The target is a DUF4105 domain-containing protein from Pseudomonadota.

Target sequence: MIGSQAASATPAHAKETHRGGHHHVRKARAHATPVVEFPELTCAKYGRPMGIDAPLTASRVRKGDPYYIEFRYRFSYAIISGHMYDVFGRLDANGRPITRQYVGLFPAGGIFGLYGGAVIPMPGELKPSVRDCTYRPGAAYRVSLTARQYKALLAKVRAALAHPPVWQMEAYNCNHFAAGLGSVAGLKPPANRLLPSFAYIHAFIRANGDKDTSG

Starting binder: MKEREFTFKKFFKKPDKSDIPKLLFEAMEMFQEMHQKMKRIFLEYLRKKEDSGSDSDEDDEFVKEFEKQYKKFFKQFKKVMMELMRRFFKDDDD

Structure prediction before any mutation:
Amino acid sequence: MIGSQAASATPAHAKETHRGGHHHVRKARAHATPVVEFPELTCAKYGRPMGIDAPLTASRVRKGDPYYIEFRYRFSYAIISGHMYDVFGRLDANGRPITRQYVGLFPAGGIFGLYGGAVIPMPGELKPSVRDCTYRPGAAYRVSLTARQYKALLAKVRAALAHPPVWQMEAYNCNHFAAGLGSVAGLKPPANRLLPSFAYIHAFIRANGDKDTSG
Amino acid sequence: MKEREFTFKKFFKKPDKSDIPKLLFEAMEMFQEMHQKMKRIFLEYLRKKEDSGSDSDEDDEFVKEFEKQYKKFFKQFKKVMMELMRRFFKDDDD
Repeated sequence: MIGSQAASATPAHAKETHRGGHHHVRKARAHATPVVEFPELTCAKYGRPMGIDAPLTASRVRKGDPYYIEFRYRFSYAIISGHMYDVFGRLDANGRPITRQYVGLFPAGGIFGLYGGAVIPMPGELKPSVRDCTYRPGAAYRVSLTARQYKALLAKVRAALAHPPVWQMEAYNCNHFAAGLGSVAGLKPPANRLLPSFAYIHAFIRANGDKDTSG
Repeated sequence: MKEREFTFKKFFKKPDKSDIPKLLFEAMEMFQEMHQKMKRIFLEYLRKKEDSGSDSDEDDEFVKEFEKQYKKFFKQFKKVMMELMRRFFKDDDD
């Protein structure tokens, strides 16, 4: 057995598991790169492994919580309402992100899927777009997570990656998906509200009783 | 924010079928223009909140009215898109 799982042990593979016998000292010397659970959700494929940081519009980061979810709104040329998505990962002792994994819900089929989705449901697709990784967000709301809450978040992301939700501009879009992941932290989305992303994120912050410092 | 003069009447006239792609593009442009106007209104609300420092229930009333207006525009846009798509795909299947 078993060096192959050791080679992937830097990522948080649930199953790895089980074998000792690593004599590749690189791993044992604690110069390990931060591990992420979903490498495909990083901005590494766009040449920006950490993506882009965001000044916070609102924050609920508790001392001692090791993980986070961050809700972001950014500008979109495809639709001026914008795009809302999540960033998640680990925090350092000062509450600053060490890792960033991006996830947002898009309609499949590009511009046709976007505007066709005003009329009919479209297949969904989960990804970071290059713009999620490079555009400075217009709003960002960071909420810390306990290890148990983070485990629940990972399960939801894994399930959604396996079976992406159907996208529909009115009934279930990027806003609803992104805010819905906040349920792992007990956050209340402004459920079923039809708002553009630039307004939705502020309604979401207020629905959870947090102070919106952008205004 | 009150109802703006966004007229969708041209989309419900009987267009030549060859004009439908142009009309779809125009409907999307009007939808984007509506979003741009509503974004300016919402950003001004946020700016006023920052200047006043107030966290009153009147902010909830603003967001409720904003959502009401957005729903109105969205419903009109959806009707236009449905009609144009219906006419485009009603290619003599009658």

All structures and binding outcomes here are computed, and none has been checked by experiment.

## Step 1

Q: Would Tyr70Arg/Phe77Leu be a step backward for this binder?

A: Yes, predicted binding worsens sharply. In the starting design, our baseline, both rings sit on the binder's second helix: Tyr70 against target Leu194, Leu195 and Pro196, and Phe77 against target Tyr115 and Ala118. The variant has no reliable docked position. Adding charge and shrinking a ring may each spoil nonpolar packing.

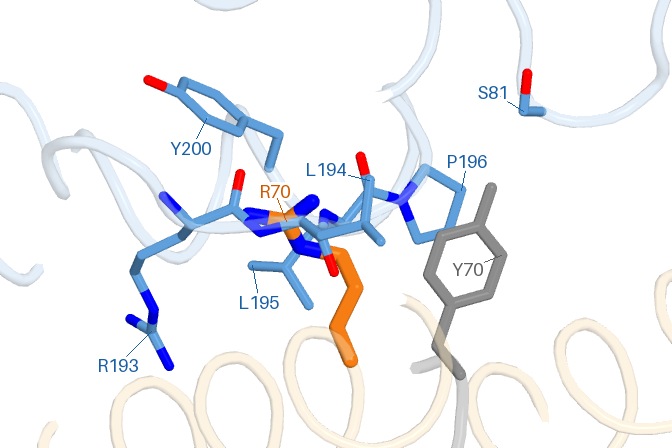
Tyr70Arg overlaid on the earlier pose near target Leu194, Leu195 and Pro196, with the old side chain gray, the new one orange and target residues blue. Dashes in these pictures mark polar contacts in a single prediction; some don't hold up in repeat predictions, and the text doesn't count them.

## Step 2

Q: Does Lys39Met/Lys78Arg raise binding?

A: It doesn't; predicted binding is flat, and the baseline stands. On the binder's first helix, Met39 gives up lysine's hydrogen bond to target Tyr73 but keeps target Phe198 and adds Ile80, perhaps an even trade. Binder Arg78, still positive, preserves the salt bridge to target Glu170.

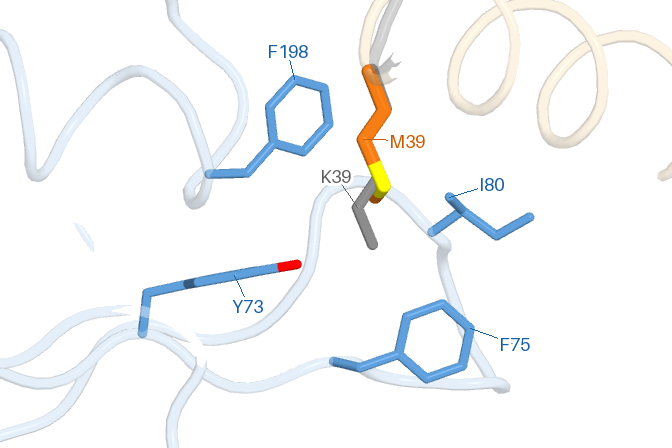
Lys39Met beside target Tyr73, Phe75, Ile80 and Phe198.

## Step 3

Q: What happens to binding in the Phe42His/Phe74His variant?

A: It likely drops steeply. Binder Phe42 rests on target Phe198, Ala199 and His202, and binder Phe74 on target Met169, Glu170 and Leu194. With two histidines, the model cannot place the binder confidently. These smaller, more polar rings probably suit the largely greasy patches poorly, though either edit could dominate.

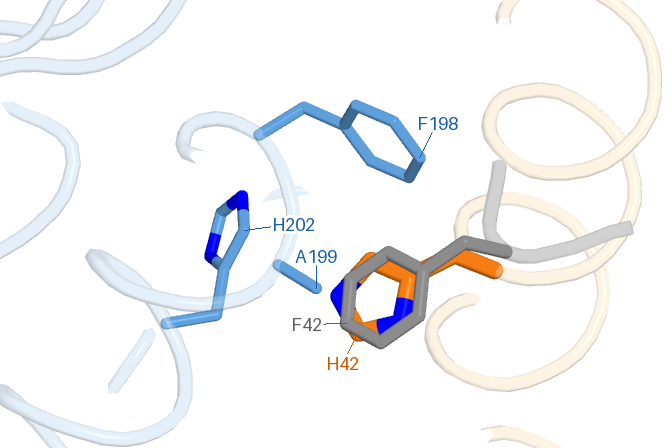
Phe42His with target Phe198, Ala199 and His202.

## Step 4

Q: Would Met28Val/Glu50Lys set this binder back?

A: No, it is a predicted step forward and becomes the baseline. Both edits lie on the binder's first helix. Val28 touches target Tyr115 as methionine did, while Lys50 keeps target Gly215 and adds Ser214. The charge reversal or the more compact valine may help, but these modest contact changes don't settle which.

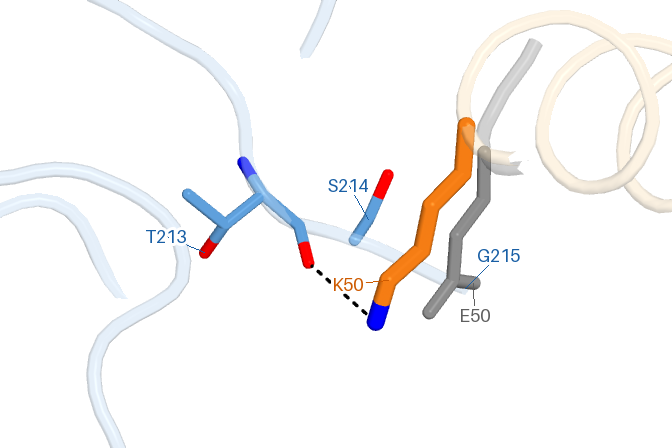
Glu50Lys near target Thr213, Ser214 and Gly215.

## Step 5

Q: Can you say whether Leu46Phe/Asp59Ser raises binding?

A: It doesn't; it lowers predicted binding greatly. Binder Phe46 keeps leucine's contact with target His202 and reaches Asp212 and Ser214. Binder Ser59 still touches target Arg206 but loses the salt bridge, and binder Glu67 loses its hydrogen bond to the target's Leu194 backbone. The bulkier ring may shift the helices, or the missing charge may matter.

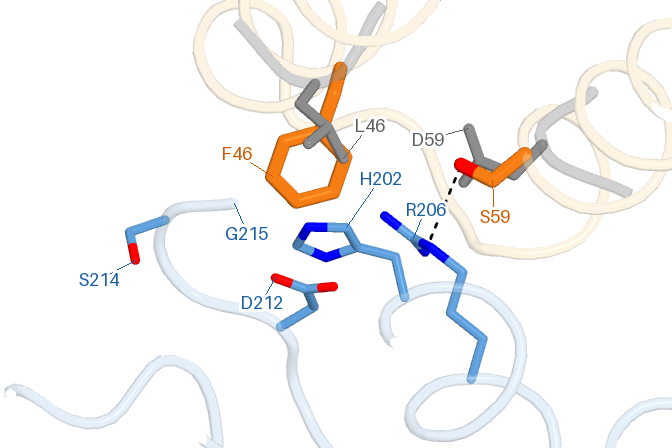
Leu46Phe/Asp59Ser with target His202, Arg206, Asp212 and Ser214.

## Step 6

Q: How does binding fare with Asp60Ile/Met82Tyr?

A: It likely falls a long way. On the binder's second helix, uncharged Ile60 cannot keep aspartate's salt bridge to target Arg206, and Tyr82 only grazes target Val119, where flexible methionine nestled. Binder Asp59 also loses its bridge to Arg206, and binder Phe77 leaves target Ala118, suggesting a disturbance along the whole helix.

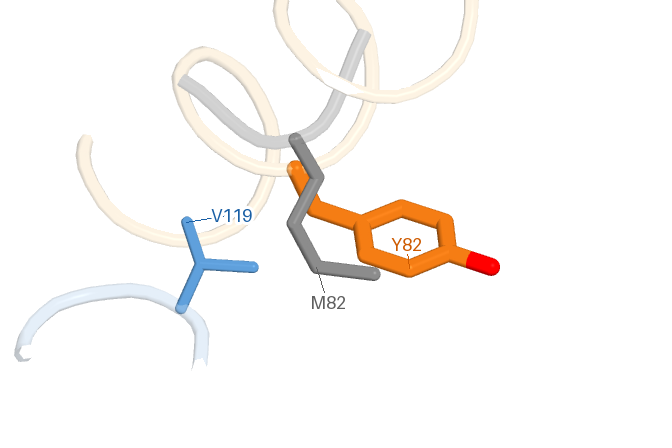
Met82Tyr beside target Val119.

## Step 7

Q: Would Phe66Tyr/Phe77Tyr be a step backward?

A: Yes, a large one in the prediction, with no dependable pose. Binder Phe66 lies against target Leu195, Pro196, Phe198 and Ala199, and binder Phe77 against target Tyr115 and Ala118. Each edit adds only a hydroxyl, so at least one site seems to lack room or a polar partner for it.

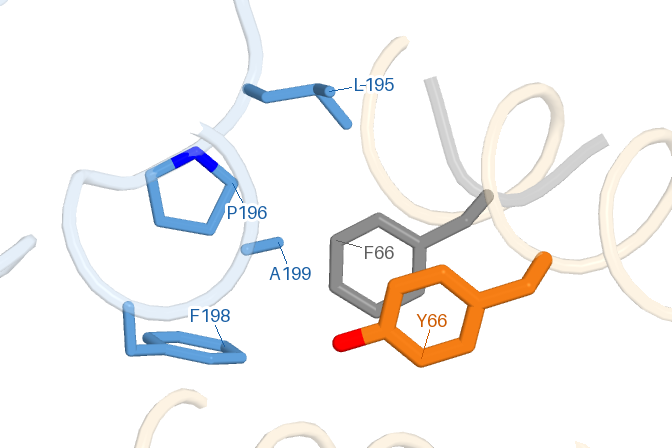
Phe66Tyr among target Leu195, Pro196, Phe198 and Ala199.

## Step 8

Q: Does Tyr70Arg/Lys71Val raise binding?

A: No, expected binding is far lower, and the binder's placement becomes uncertain. Binder Tyr70 covers the target loop from Leu194 to Pro196, while binder Lys71 leans on that same leucine. Arginine at 70 has now featured in two large losses, hinting that the loop prefers a ring, though the short, branched valine could also weaken the helix.

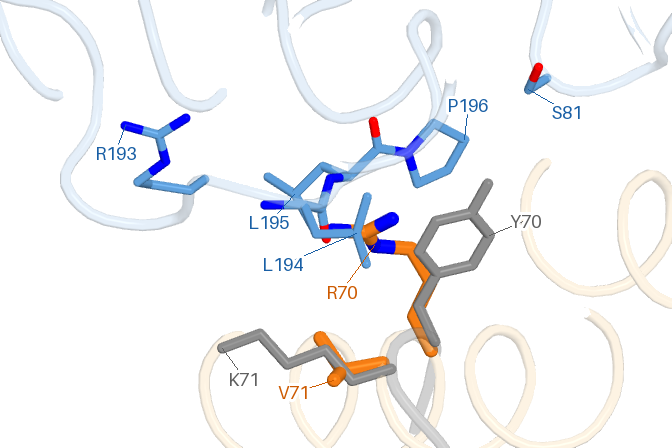
Tyr70Arg/Lys71Val overlaid on the earlier pose near target Leu194, Leu195 and Pro196.

## Step 9

Q: What happens to binding in the Phe31Leu/Phe66Lys variant?

A: It likely goes down heavily, and no trustworthy complex emerges. Binder Phe31, on the first helix, fits against target Ile79, Tyr115 and Met169, a space leucine may underfill. Binder Lys66 would put a charge against the nonpolar patch around target Leu195 and Pro196, plausibly the harsher change.

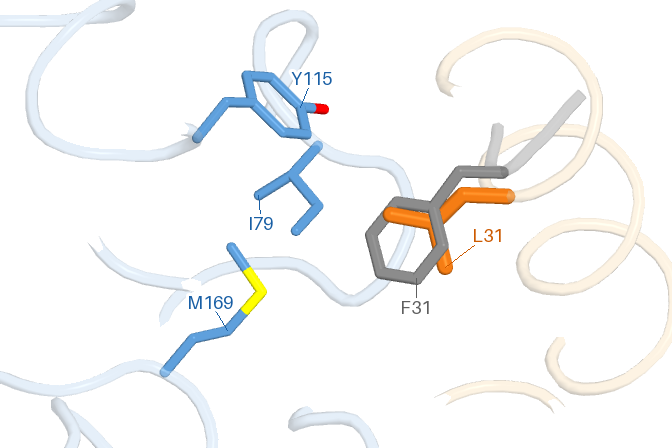
Phe31Leu overlaid on the earlier pose with target Ile79, Tyr115 and Met169.

## Step 10

Q: Would Tyr70Ala/Phe74Ile set the design back?

A: Yes, modelled binding worsens severely, leaving the docking unresolved. The binder's two original rings share target Leu194, with Tyr70 extending to target Pro196 and Phe74 to target Met169. Both replacements are nonpolar, so greasiness alone seems insufficient; size and flat shape probably count too.

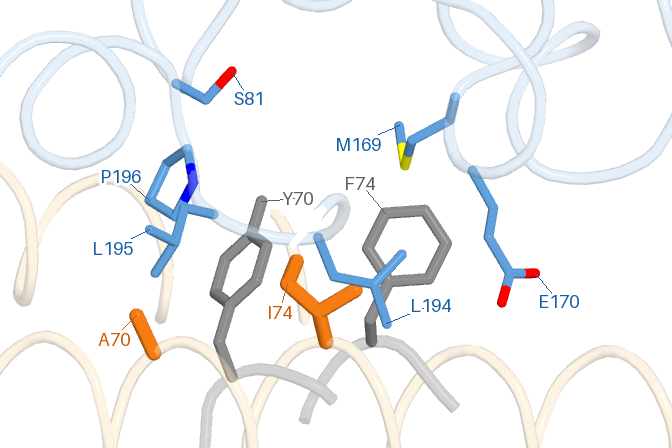
Tyr70Ala/Phe74Ile with target Met169, Glu170, Leu194, Leu195 and Pro196.

## Step 11

Q: Can you say whether Asp55Asn/Glu67Asp raises binding?

A: It doesn't; it is predicted to lower it greatly. Asp55, in a binder loop, forms a salt bridge with target Arg206 in the baseline, and neutral asparagine loses it. Binder Glu67 hydrogen-bonds to target Asn192 and the backbone of Arg193 and Leu194; the shorter aspartate keeps only the Asn192 bond. Binder Gln32 and Met85 also lose contacts, so the cause is hard to localize.

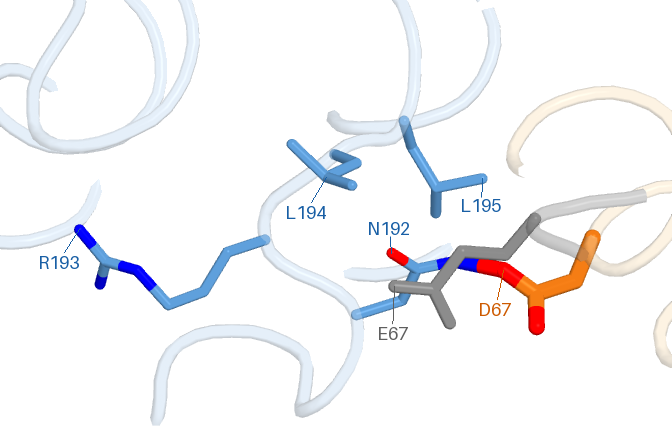
Glu67Asp beside target Asn192, Arg193, Leu194 and Leu195.

## Step 12

Q: What does Gln32Asn/Val63Tyr do to binding?

A: It likely goes up, and this variant becomes the baseline. Binder Asn32 keeps a hydrogen bond to the target's Ile80 backbone, gives up target Ala78 and Ile79, and bonds to target Tyr115. Binder Val63 hardly reached target Asn192, whereas Tyr63 lies against target Ala203 and Arg206. Binder Ser56 also gains a hydrogen bond to that arginine. Filling unused space with a ring may explain the gain, though neither edit is tested alone.

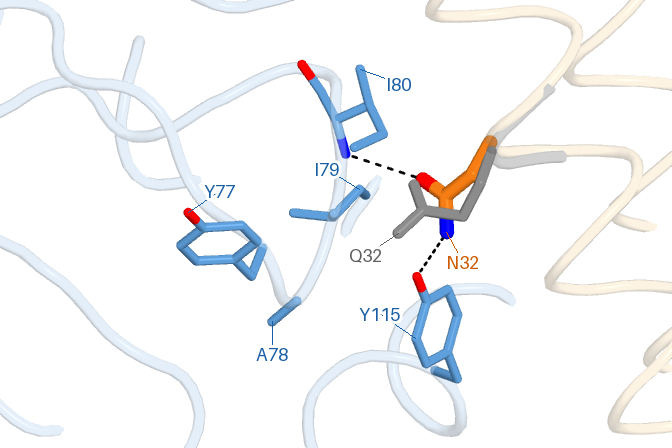
Gln32Asn near target Ala78, Ile79, Ile80 and Tyr115.

## Step 13

Q: Would Lys39Met/Glu67Ser be a step backward?

A: No, the prediction is more like standing still, so the baseline stays. Binder Met39 swaps the bond to target Tyr73 for packing on target Phe75. Binder Ser67 holds target Asn192 but loses the backbone bonds to Arg193 and Leu194. Those bonds therefore look dispensable here, and losing them may not explain step 11.

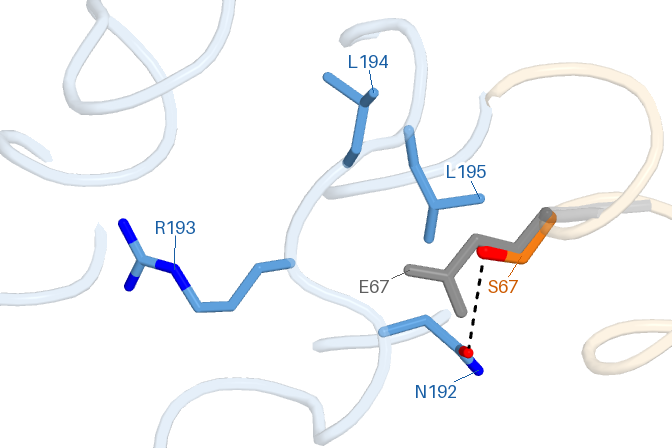
Glu67Ser with target Asn192, Arg193, Leu194 and Leu195.

## Step 14

Q: Does Phe8Met/Ser56Glu raise binding?

A: It doesn't; computed binding is level, and neither edit is kept. Position 8, in a binder loop, has no lasting target contact either way. Binder Glu56 loses serine's side-chain hydrogen bond to target Arg206 but retains the backbone one. No new salt bridge forms, so simply placing another acid nearby seems insufficient.

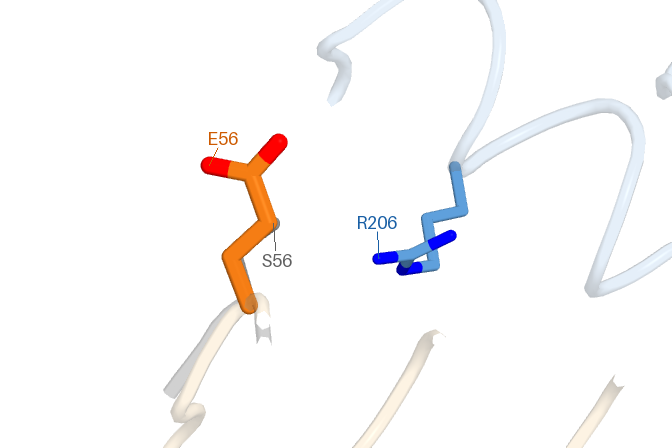
Ser56Glu beside target Arg206.

## Step 15

Q: What happens to binding in the His35Thr/Glu67Ser variant?

A: It likely stays put, as does the baseline. Binder Thr35 keeps histidine's contacts with target Ile80 and Ser81 and adds Phe198. Binder Ser67 now merely touches target Asn192. Binder Asn32 shifts from target Tyr115 toward Ala78 and Ile79, while binder Phe31 and Phe77 each shed a contact. The gains and losses may roughly cancel.

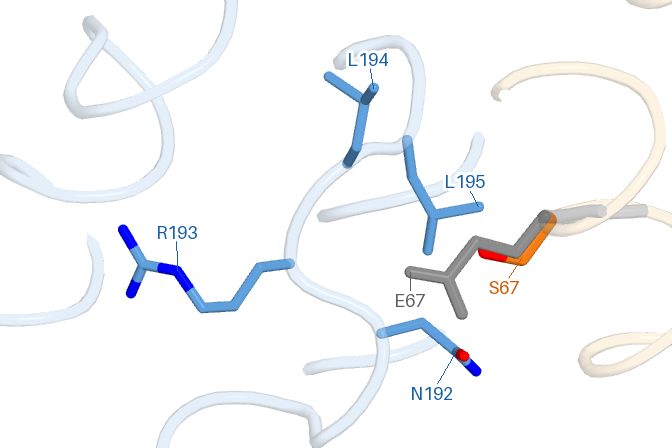
Glu67Ser near target Asn192, Arg193, Leu194 and Leu195.

## Step 16

Q: Would Lys39Met/Asp59Val set this binder back?

A: No, predicted binding holds about steady, and the baseline remains. Binder Met39 touches only target Phe198. Binder Val59 rests on target Arg206 without a salt bridge, and binder Tyr63 slips off that arginine. This bridge appears optional here, which casts suspicion on Leu46Phe in step 5, although the baseline and the replacement at 59 both differ.

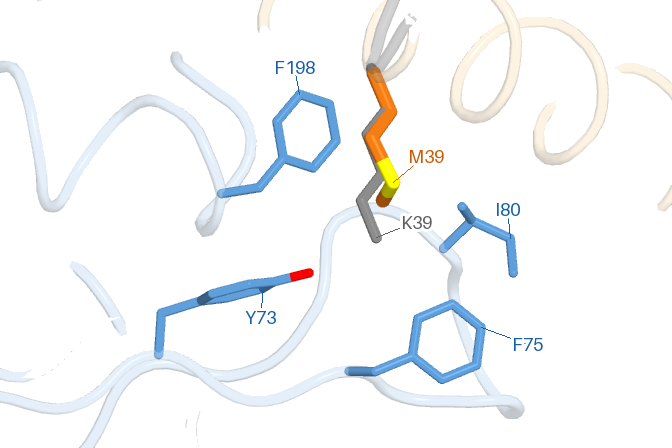
Lys39Met with target Tyr73, Phe75, Ile80 and Phe198.

## The resulting design

The best design comes from step 12. It carries Met28Val/Gln32Asn/Glu50Lys/Val63Tyr, is predicted to bind better than the start, and has a confidently modelled interface.

Final binder: MKEREFTFKKFFKKPDKSDIPKLLFEAVEMFNEMHQKMKRIFLEYLRKKKDSGSDSDEDDEFYKEFEKQYKKFFKQFKKVMMELMRRFFKDDDD

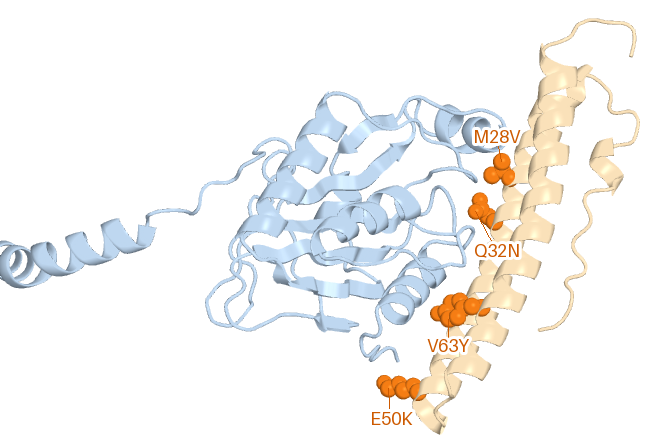
The whole final complex, with the target pale blue, the binder pale orange and side chains that differ from the start as orange spheres.

## What this target wants

The predictions favor two helices presenting a broad aromatic face. Binder Phe42 and Phe66 cover the target around Pro196 to His202, Tyr70 and Phe74 meet its Leu194 region, and Phe31 and Phe77 reach its Ile79 and Tyr115 area. Every variant altering these rings fares far worse, although paired edits leave individual contributions uncertain.

Around that core, the predictions favor binder Val28 with Lys50, and a short amide at 32 with tyrosine at 63. Target Arg206 appears to suit acidic partners, notably binder Asp60 and perhaps Asp55, while target Glu170 accepts lysine or arginine at binder position 78. Binder positions 35, 39, 56, 59 and 67 tolerate certain substitutions without predicted gain.

The models argue against shrinking the core rings or giving them charge or extra polarity. They also suggest caution with bulky aromatics at binder positions 46 and 82, and with aspartate at 67.